Fitting a nanobody to a helical patch on a SnoaL-like protein

A helical surface that mixes greasy and charged side chains poses an awkward chemical problem. A binder has to cover methionine, valine and leucine without stripping water from nearby glutamates and lysines and offering nothing in return. The site here, on a SnoaL-like domain-containing protein from Acidobacteriaceae, was such a surface, and the binder was a 117-residue nanobody. All structures and binding outcomes below came from computer prediction, and none was measured at the bench.

Target sequence: MTDEEKMELAMSFAVAVKTQNRKLLQSLLTDDVVWNLPGTSLMSGQARGVDGIFKRAEILNSYGVTVKVEHIIIGYKDVGLLLHNTGNHGGKILDEHLTTIFILRENKIERLESLISDVPMLNAYFA

Starting nanobody: QVQLQESGGGLVQAGGSLRLSCKASGIDVDDYIVTWYRQAPGKERELVALIFQDGSVYTVDSVKGRFTISRDNVQNTVYLEMNNLKPEDTAVYYCNARLGAFGPGYWGQGTQVTVSS

The predicted pose of the binder on its target:
Amino acid sequence: MTDEEKMELAMSFAVAVKTQNRKLLQSLLTDDVVWNLPGTSLMSGQARGVDGIFKRAEILNSYGVTVKVEHIIIGYKDVGLLLHNTGNHGGKILDEHLTTIFILRENKIERLESLISDVPMLNAYFA
Amino acid sequence: QVQLQESGGGLVQAGGSLRLSCKASGIDVDDYIVTWYRQAPGKERELVALIFQDGSVYTVDSVKGRFTISRDNVQNTVYLEMNNLKPEDTAVYYCNARLGAFGPGYWGQGTQVTVSS
């Protein structure tokens, strides 16, 4: 994959999550995709398959999370996004920075690893 | 039947401006990643700019600051505003619409841009 193709794939995932676009999301993912997030919250642990990842997109939107892409980070075989997530829901504030690494197989995402700057805040916000 | 129709190309003097249009029918442009490509004679087709479904844009460094991609969902059209044109911008410009990062998507027929010195 070219650097431009990696950028497009990662940004398309972010757009699909933001817009809850299942068709776009399904086109980017392997059948056996997993998305790992640390913590003990509703968003934490492993989400599996297109349905599991779409469920997380729904939670992010229902909790009013704004996702800002600060940087696109190009790996040798992979791509990452440096993100700034903010939100205000149920009297709680989310303001954290994270990296999501996209592990690729055959030009699709097979695994996402999200590395969170403030796990206690994540746990409290999505309790 | 999906169709993409490019227009707005032509002959222009160096330093001039053109606006290309990619009008879609059979799809809504905001459901797709819409990309402008260009191909000069004897060269590979190259990406110029794209607009994602949410309106986020990307422009390659060689045209950054000179070219702007935009979308009008009411007109179902994607534009490429080209300013300060240079002879090296001479090419056939194509628009493409696809759902994801890969796959063939839909292509227009192209519009010729010729920049004279």

Residues are numbered sequentially along each chain, without an antibody numbering scheme. In the starting model, the nanobody's CDR2 loop laid Phe52 against target Met11 and Val15 and Tyr58 against Met7, while Asp54 formed a salt bridge with target Lys18. From CDR3, Arg98 paired with target Glu8, Ala101 touched Glu8 and Leu9, and Phe102 met Met1, Glu5, Leu9 and Asn107. Each variant put mutations into the parent sequence, the best nanobody so far, and was compared with it.

Val57→Thr + Ala101→Pro gave a far better predicted binder and became the parent sequence. Position 57, in CDR2, had no steady contact with the target before or after. Pro101 kept alanine's contacts with target Glu8 and Leu9 and also reached Leu28. Proline offers more nonpolar surface and restricts the backbone, which could suit a loop resting on leucines, though the two mutations were not tested separately.

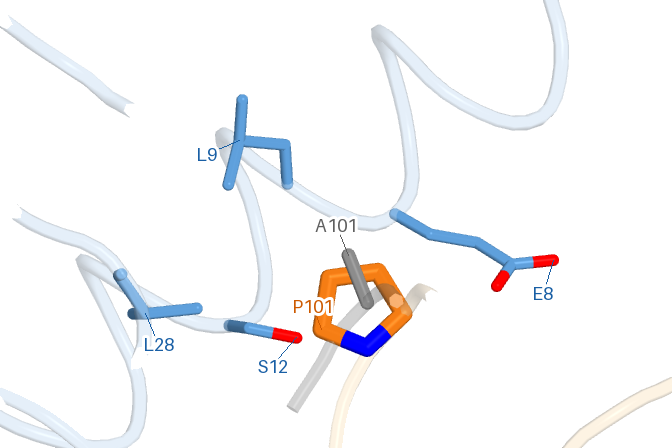
Ala101→Pro beside target Glu8, Leu9, Ser12 and Leu28, with the old side chain gray, the new one orange and target residues blue. Throughout, dashed lines are the polar contacts of just the one model drawn; the description keeps to bonds found in a majority of the models.

Phe52→Asn + Arg98→Lys ranked far lower, and the model could not place the nanobody with confidence. In the parent, Phe52 covered target Glu8, Met11 and Val15, and Arg98 bridged to Glu8. Asparagine gives up the ring, while lysine keeps the charge but has less reach and fewer hydrogen bond donors than arginine. Either change might have mattered.

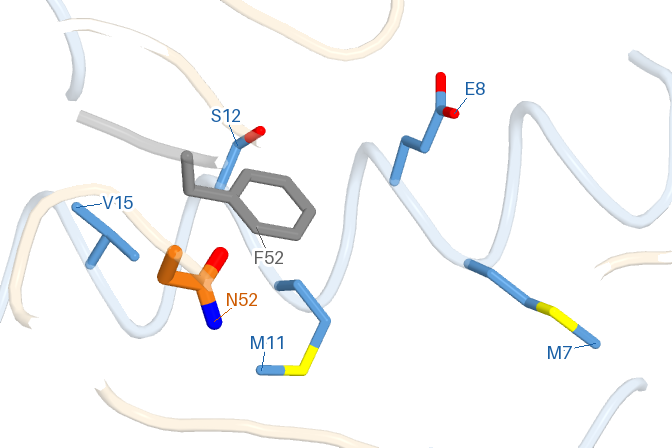
Phe52→Asn near target Met7, Glu8, Met11, Ser12 and Val15.

Phe52→Asn + Ser56→Asp also underperformed badly in silico, with no reliable binding arrangement. Ser56, in CDR2, had only grazed target Met11 and Val15, so this pair put an amide and a negative charge where the parent faced nonpolar side chains.

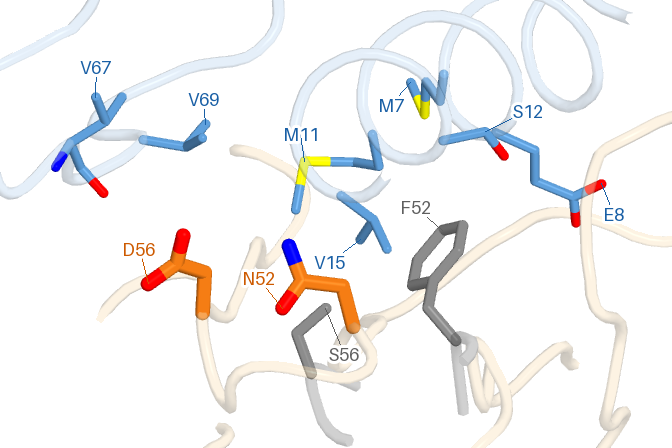
Phe52→Asn + Ser56→Asp, with target residues including Met11, Val15, Val67 and Val69.

Asp54→Val + Ser56→Asp was a much poorer predicted binder. Asp54 had rested against target Val15 and Lys18, whereas valine touched Thr19, and Asp56 took over the salt bridge to Lys18. The nanobody shifted. Its Tyr58 left target Met7 for Met11, Val69 and a hydrogen bond to the Ile72 backbone, and its Leu50 and Phe52 lost Glu8. Keeping the charge pair was apparently not enough when the surrounding fit changed.

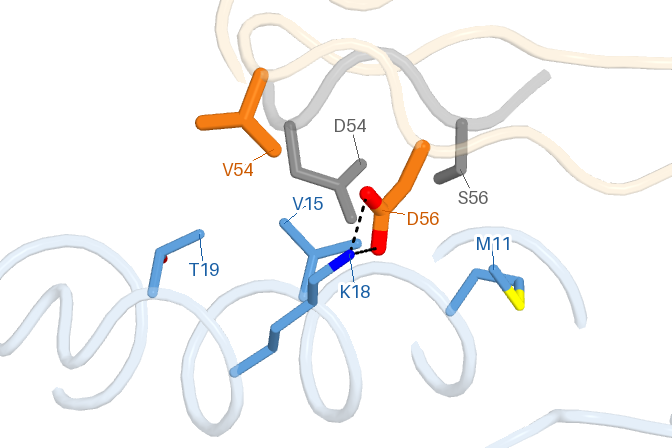
Asp54→Val + Ser56→Asp near target Met11, Val15, Lys18 and Thr19.

Phe52→Asn on its own ranked far below the parent and left the complex uncertain. This showed that losing the phenylalanine was sufficient for a large drop. A small polar amide probably cannot replace a broad ring over target Met11 and Val15, and the earlier pairs containing it therefore said little about Lys98 or Asp56.

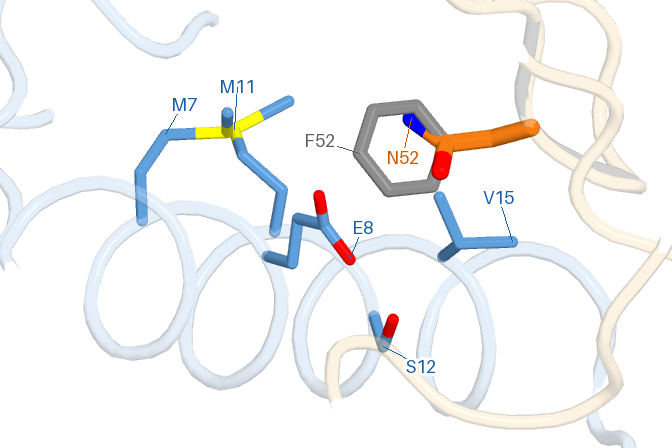
Phe52→Asn laid onto the earlier design's pose, near target Met7, Glu8, Met11, Ser12 and Val15.

Phe52→Asn + Asp54→Thr was expected to hurt binding severely, again without a dependable model of the complex. Besides removing the ring, it took away the charge that paired with target Lys18. Since Asn52 was so costly alone, the threonine's share could not be judged.

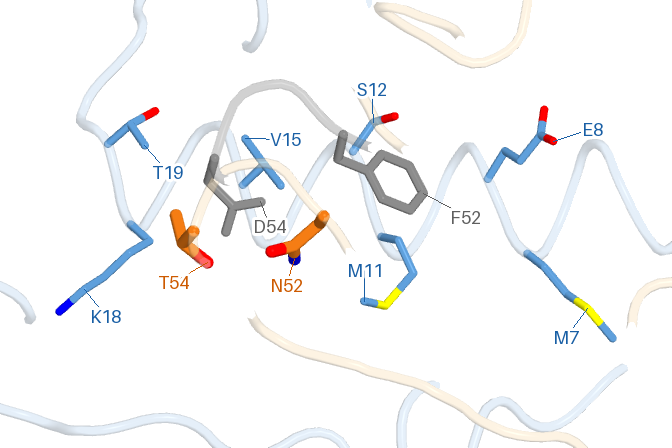
Phe52→Asn + Asp54→Thr, with target residues including Met11, Val15, Lys18 and Thr19.

Leu99→Phe + Phe102→Ile outperformed the parent in silico, and both mutations were carried forward. In CDR3, Leu99 had only brushed target Leu24, but phenylalanine settled against both Leu24 and Lys23. A ring can lie along the hydrocarbon stem of a lysine as well as against a leucine. Meanwhile, the smaller Ile102 kept target Glu5 and Asn107 but lost Met1. The added coverage at 99 was the likelier source of the gain, although this pair alone could not establish that.

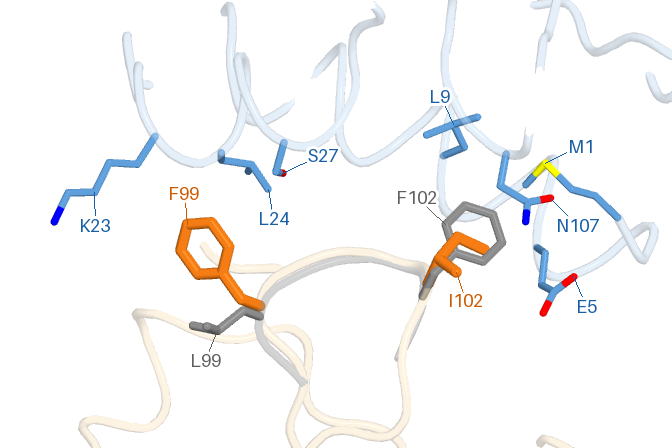
Leu99→Phe + Phe102→Ile, with target residues including Met1, Glu5, Lys23, Leu24 and Asn107.

With Ser56→Lys + Gly100→Glu, the nanobody ranked far lower and had no trustworthy position on the target. Both original residues were small and lay lightly against nonpolar target side chains, Ser56 by Met11 and Val15, and Gly100 by Leu24. Long charged replacements may have crowded these spots, and losing glycine may also have strained CDR3.

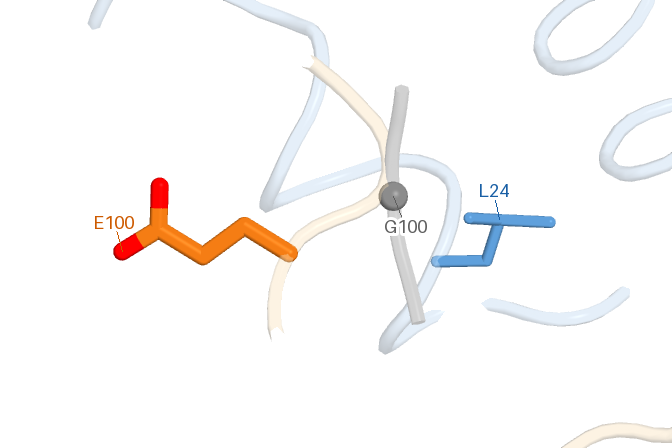
Gly100→Glu beside target Leu24.

Leu50→Asn + Phe99→Gly made a far poorer predicted binder, for which no convincing complex emerged. Leu50, in CDR2, had leaned on target Glu8, and Phe99 had covered Lys23 and Leu24. The pair removed nonpolar surface from both loops at once, so the loss could not be assigned to either.

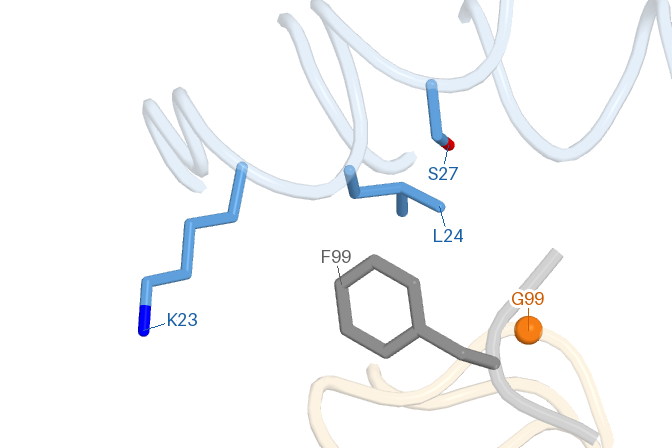
Phe99→Gly laid onto the earlier design's pose, near target Lys23, Leu24 and Ser27.

Leu50→Tyr fell far below the parent in the ranking. Where leucine had sat firmly against target Glu8, tyrosine made only glancing contact with Glu4, Met7 and Glu8. The nanobody's Ile33 picked up Glu8, but its Ile102 lost Glu5. The larger, stiffer side chain seems to have fitted this spot poorly and disturbed contacts elsewhere.

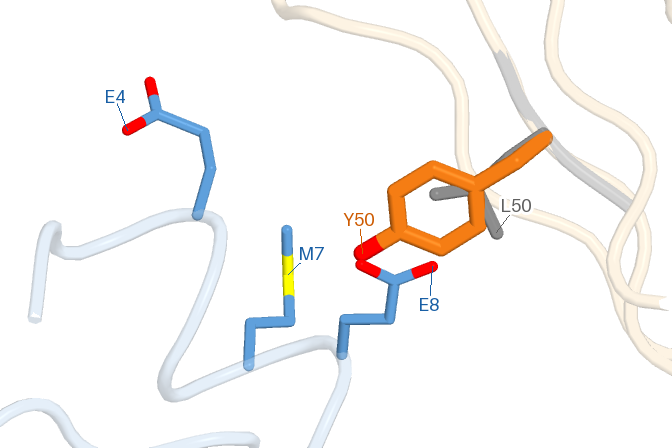
Leu50→Tyr near target Glu4, Met7 and Glu8.

Pro101→Ser was predicted to hurt a great deal. Proline's close fit with target Glu8, Leu9 and Leu28 gave way to faint contacts with Leu9, Ser27, Leu28 and Asn107. The nanobody's Ile102 also lost Glu5, although Asp54 sat more closely against Lys18. Serine is polar and leaves the backbone freer, so this single mutation suggested that proline's nonpolar ring, its rigidity, or both helped seat CDR3.

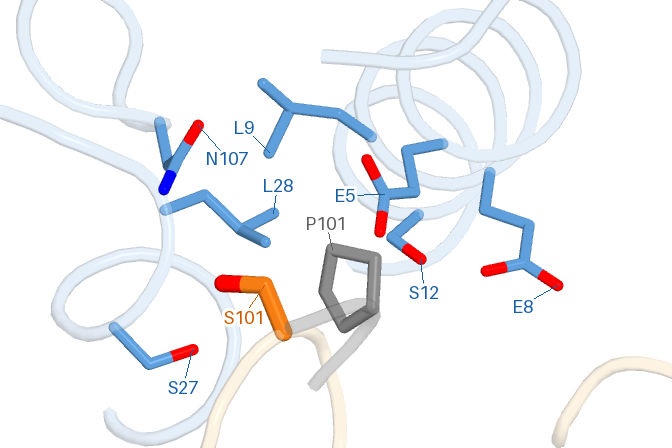
Pro101→Ser, with target residues including Glu8, Leu9, Ser27, Leu28 and Asn107.

Tyr58→Ile + Arg98→Tyr underperformed by a wide margin in silico, and the nanobody's placement became unreliable. Tyr58 had rested on target Met7, a typical pairing of an aromatic ring with methionine, and Arg98 had supplied the countercharge for Glu8. Isoleucine is shorter than tyrosine, and tyrosine cannot stand in for a positive charge, but the two costs could not be separated.

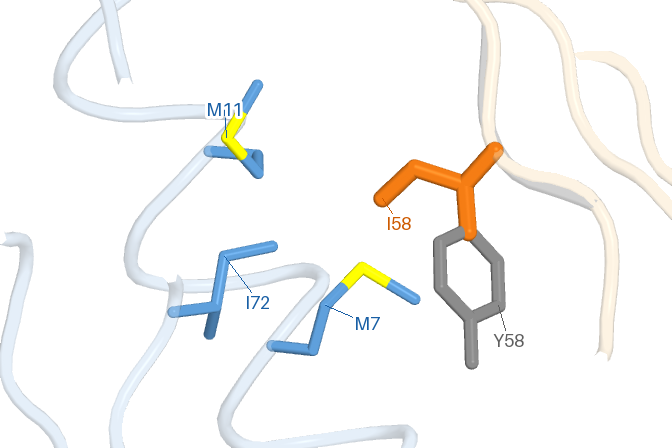
Tyr58→Ile laid onto the earlier design's pose, near target Met7, Met11 and Ile72.

Phe99→Leu + Ile102→Asn ranked lower than the parent. Leu99 again only skimmed target Leu24, giving up Lys23. Asn102 traded isoleucine's contacts with target Glu5 and Asn107 for a hydrogen bond to the Asn107 backbone. Elsewhere, the nanobody's Asp54 drew closer to Lys18 and its Pro101 reached Ser12. These gains apparently did not repay the lost packing, perhaps because an exposed hydrogen bond must compete with water.

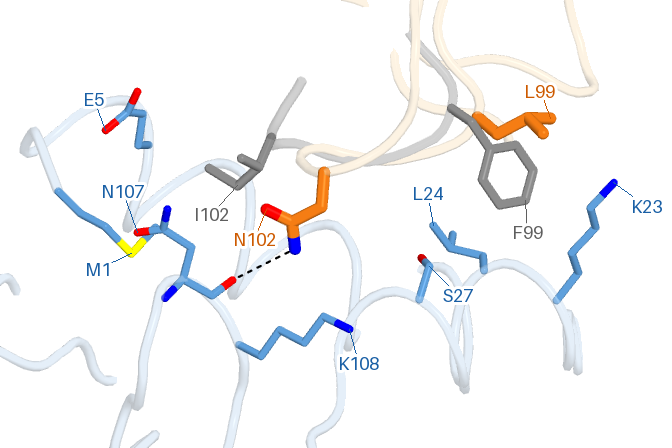
Phe99→Leu + Ile102→Asn, with target residues including Glu5, Lys23, Leu24 and Asn107.

Ile102→Phe was a better predicted binder and became the parent sequence. The restored ring kept target Glu5 and Asn107 and regained Met1, while the nanobody's Asp54 nestled against Lys18. The extra reach of phenylalanine plausibly explained the improvement. This also clarified the earlier Leu99→Phe + Phe102→Ile result: with isoleucine the less favored residue at 102, that gain pointed to Phe99.

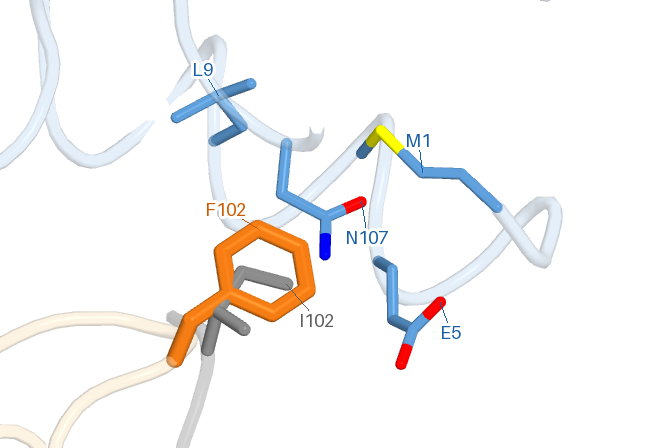
Ile102→Phe near target Met1, Glu5, Leu9 and Asn107.

Phe52→Asn + Ser56→Asp, made in this new parent, ranked far lower and yielded no credible complex. Phe52 now spanned target Met7, Glu8, Met11 and Val15, with Ser56 still at the fringe of Met11 and Val15. The improved CDR3 did not make up for polar replacements in this part of CDR2.

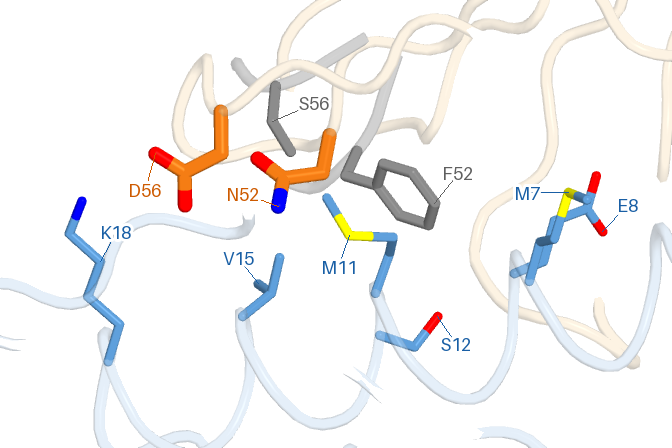
Phe52→Asn + Ser56→Asp, with target residues including Met7, Met11, Val15 and Lys18.

Phe52→Asn alone in the same parent was likewise a far poorer predicted binder, with its position unresolved. The same result in two backgrounds supported the idea that the ring over target Met7, Glu8, Met11 and Val15 anchored the nanobody.

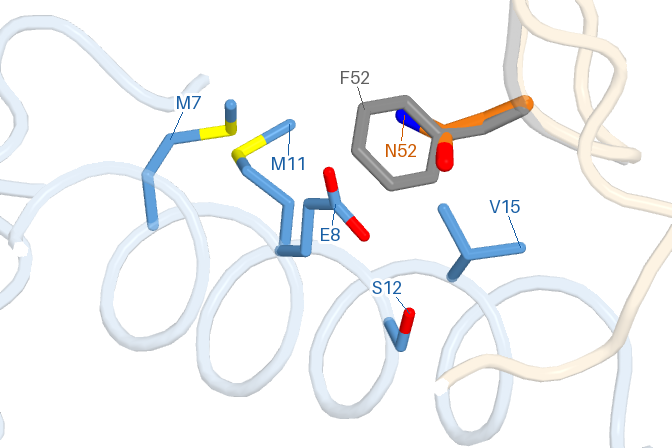
Phe52→Asn laid onto the earlier design's pose, beside target Met7, Glu8, Met11, Ser12 and Val15.

The best design overall carried Val57→Thr + Leu99→Phe + Ala101→Pro, with Phe102 back as it began. It ranked far above the starting nanobody, and its interface was predicted with confidence.

Final nanobody: QVQLQESGGGLVQAGGSLRLSCKASGIDVDDYIVTWYRQAPGKERELVALIFQDGSTYTVDSVKGRFTISRDNVQNTVYLEMNNLKPEDTAVYYCNARFGPFGPGYWGQGTQVTVSS

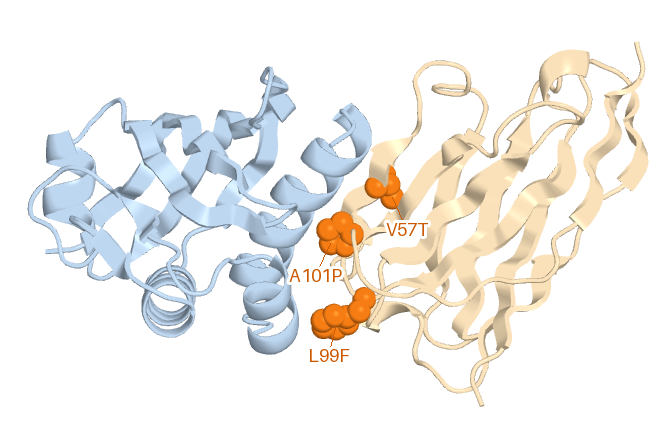
The whole final complex, with the target pale blue, the nanobody pale orange and side chains that differ from the start as orange spheres.

For this target, the predictions favored broad nonpolar coverage from both loops. They preferred phenylalanine at binder position 52 over target Met11 and Val15, at 99 against Lys23 and Leu24, and at 102 reaching Met1, Glu5 and Asn107. They also favored proline at 101 against Leu9 and Leu28, and leucine rather than tyrosine at 50 beside Glu8. The best model retained salt bridges from binder Asp54 to target Lys18 and from Arg98 to Glu8, along with Tyr58 against target Met7 and framework Leu47 against Glu4. None of those four was changed alone, so the case for keeping them is less direct.

The predictions argued most clearly against asparagine at 52, serine at 101 and the bulkier tyrosine at 50. Charged residues at 56 and 100 appeared only in combinations that ranked far lower, which makes the original small residues the cautious choice there.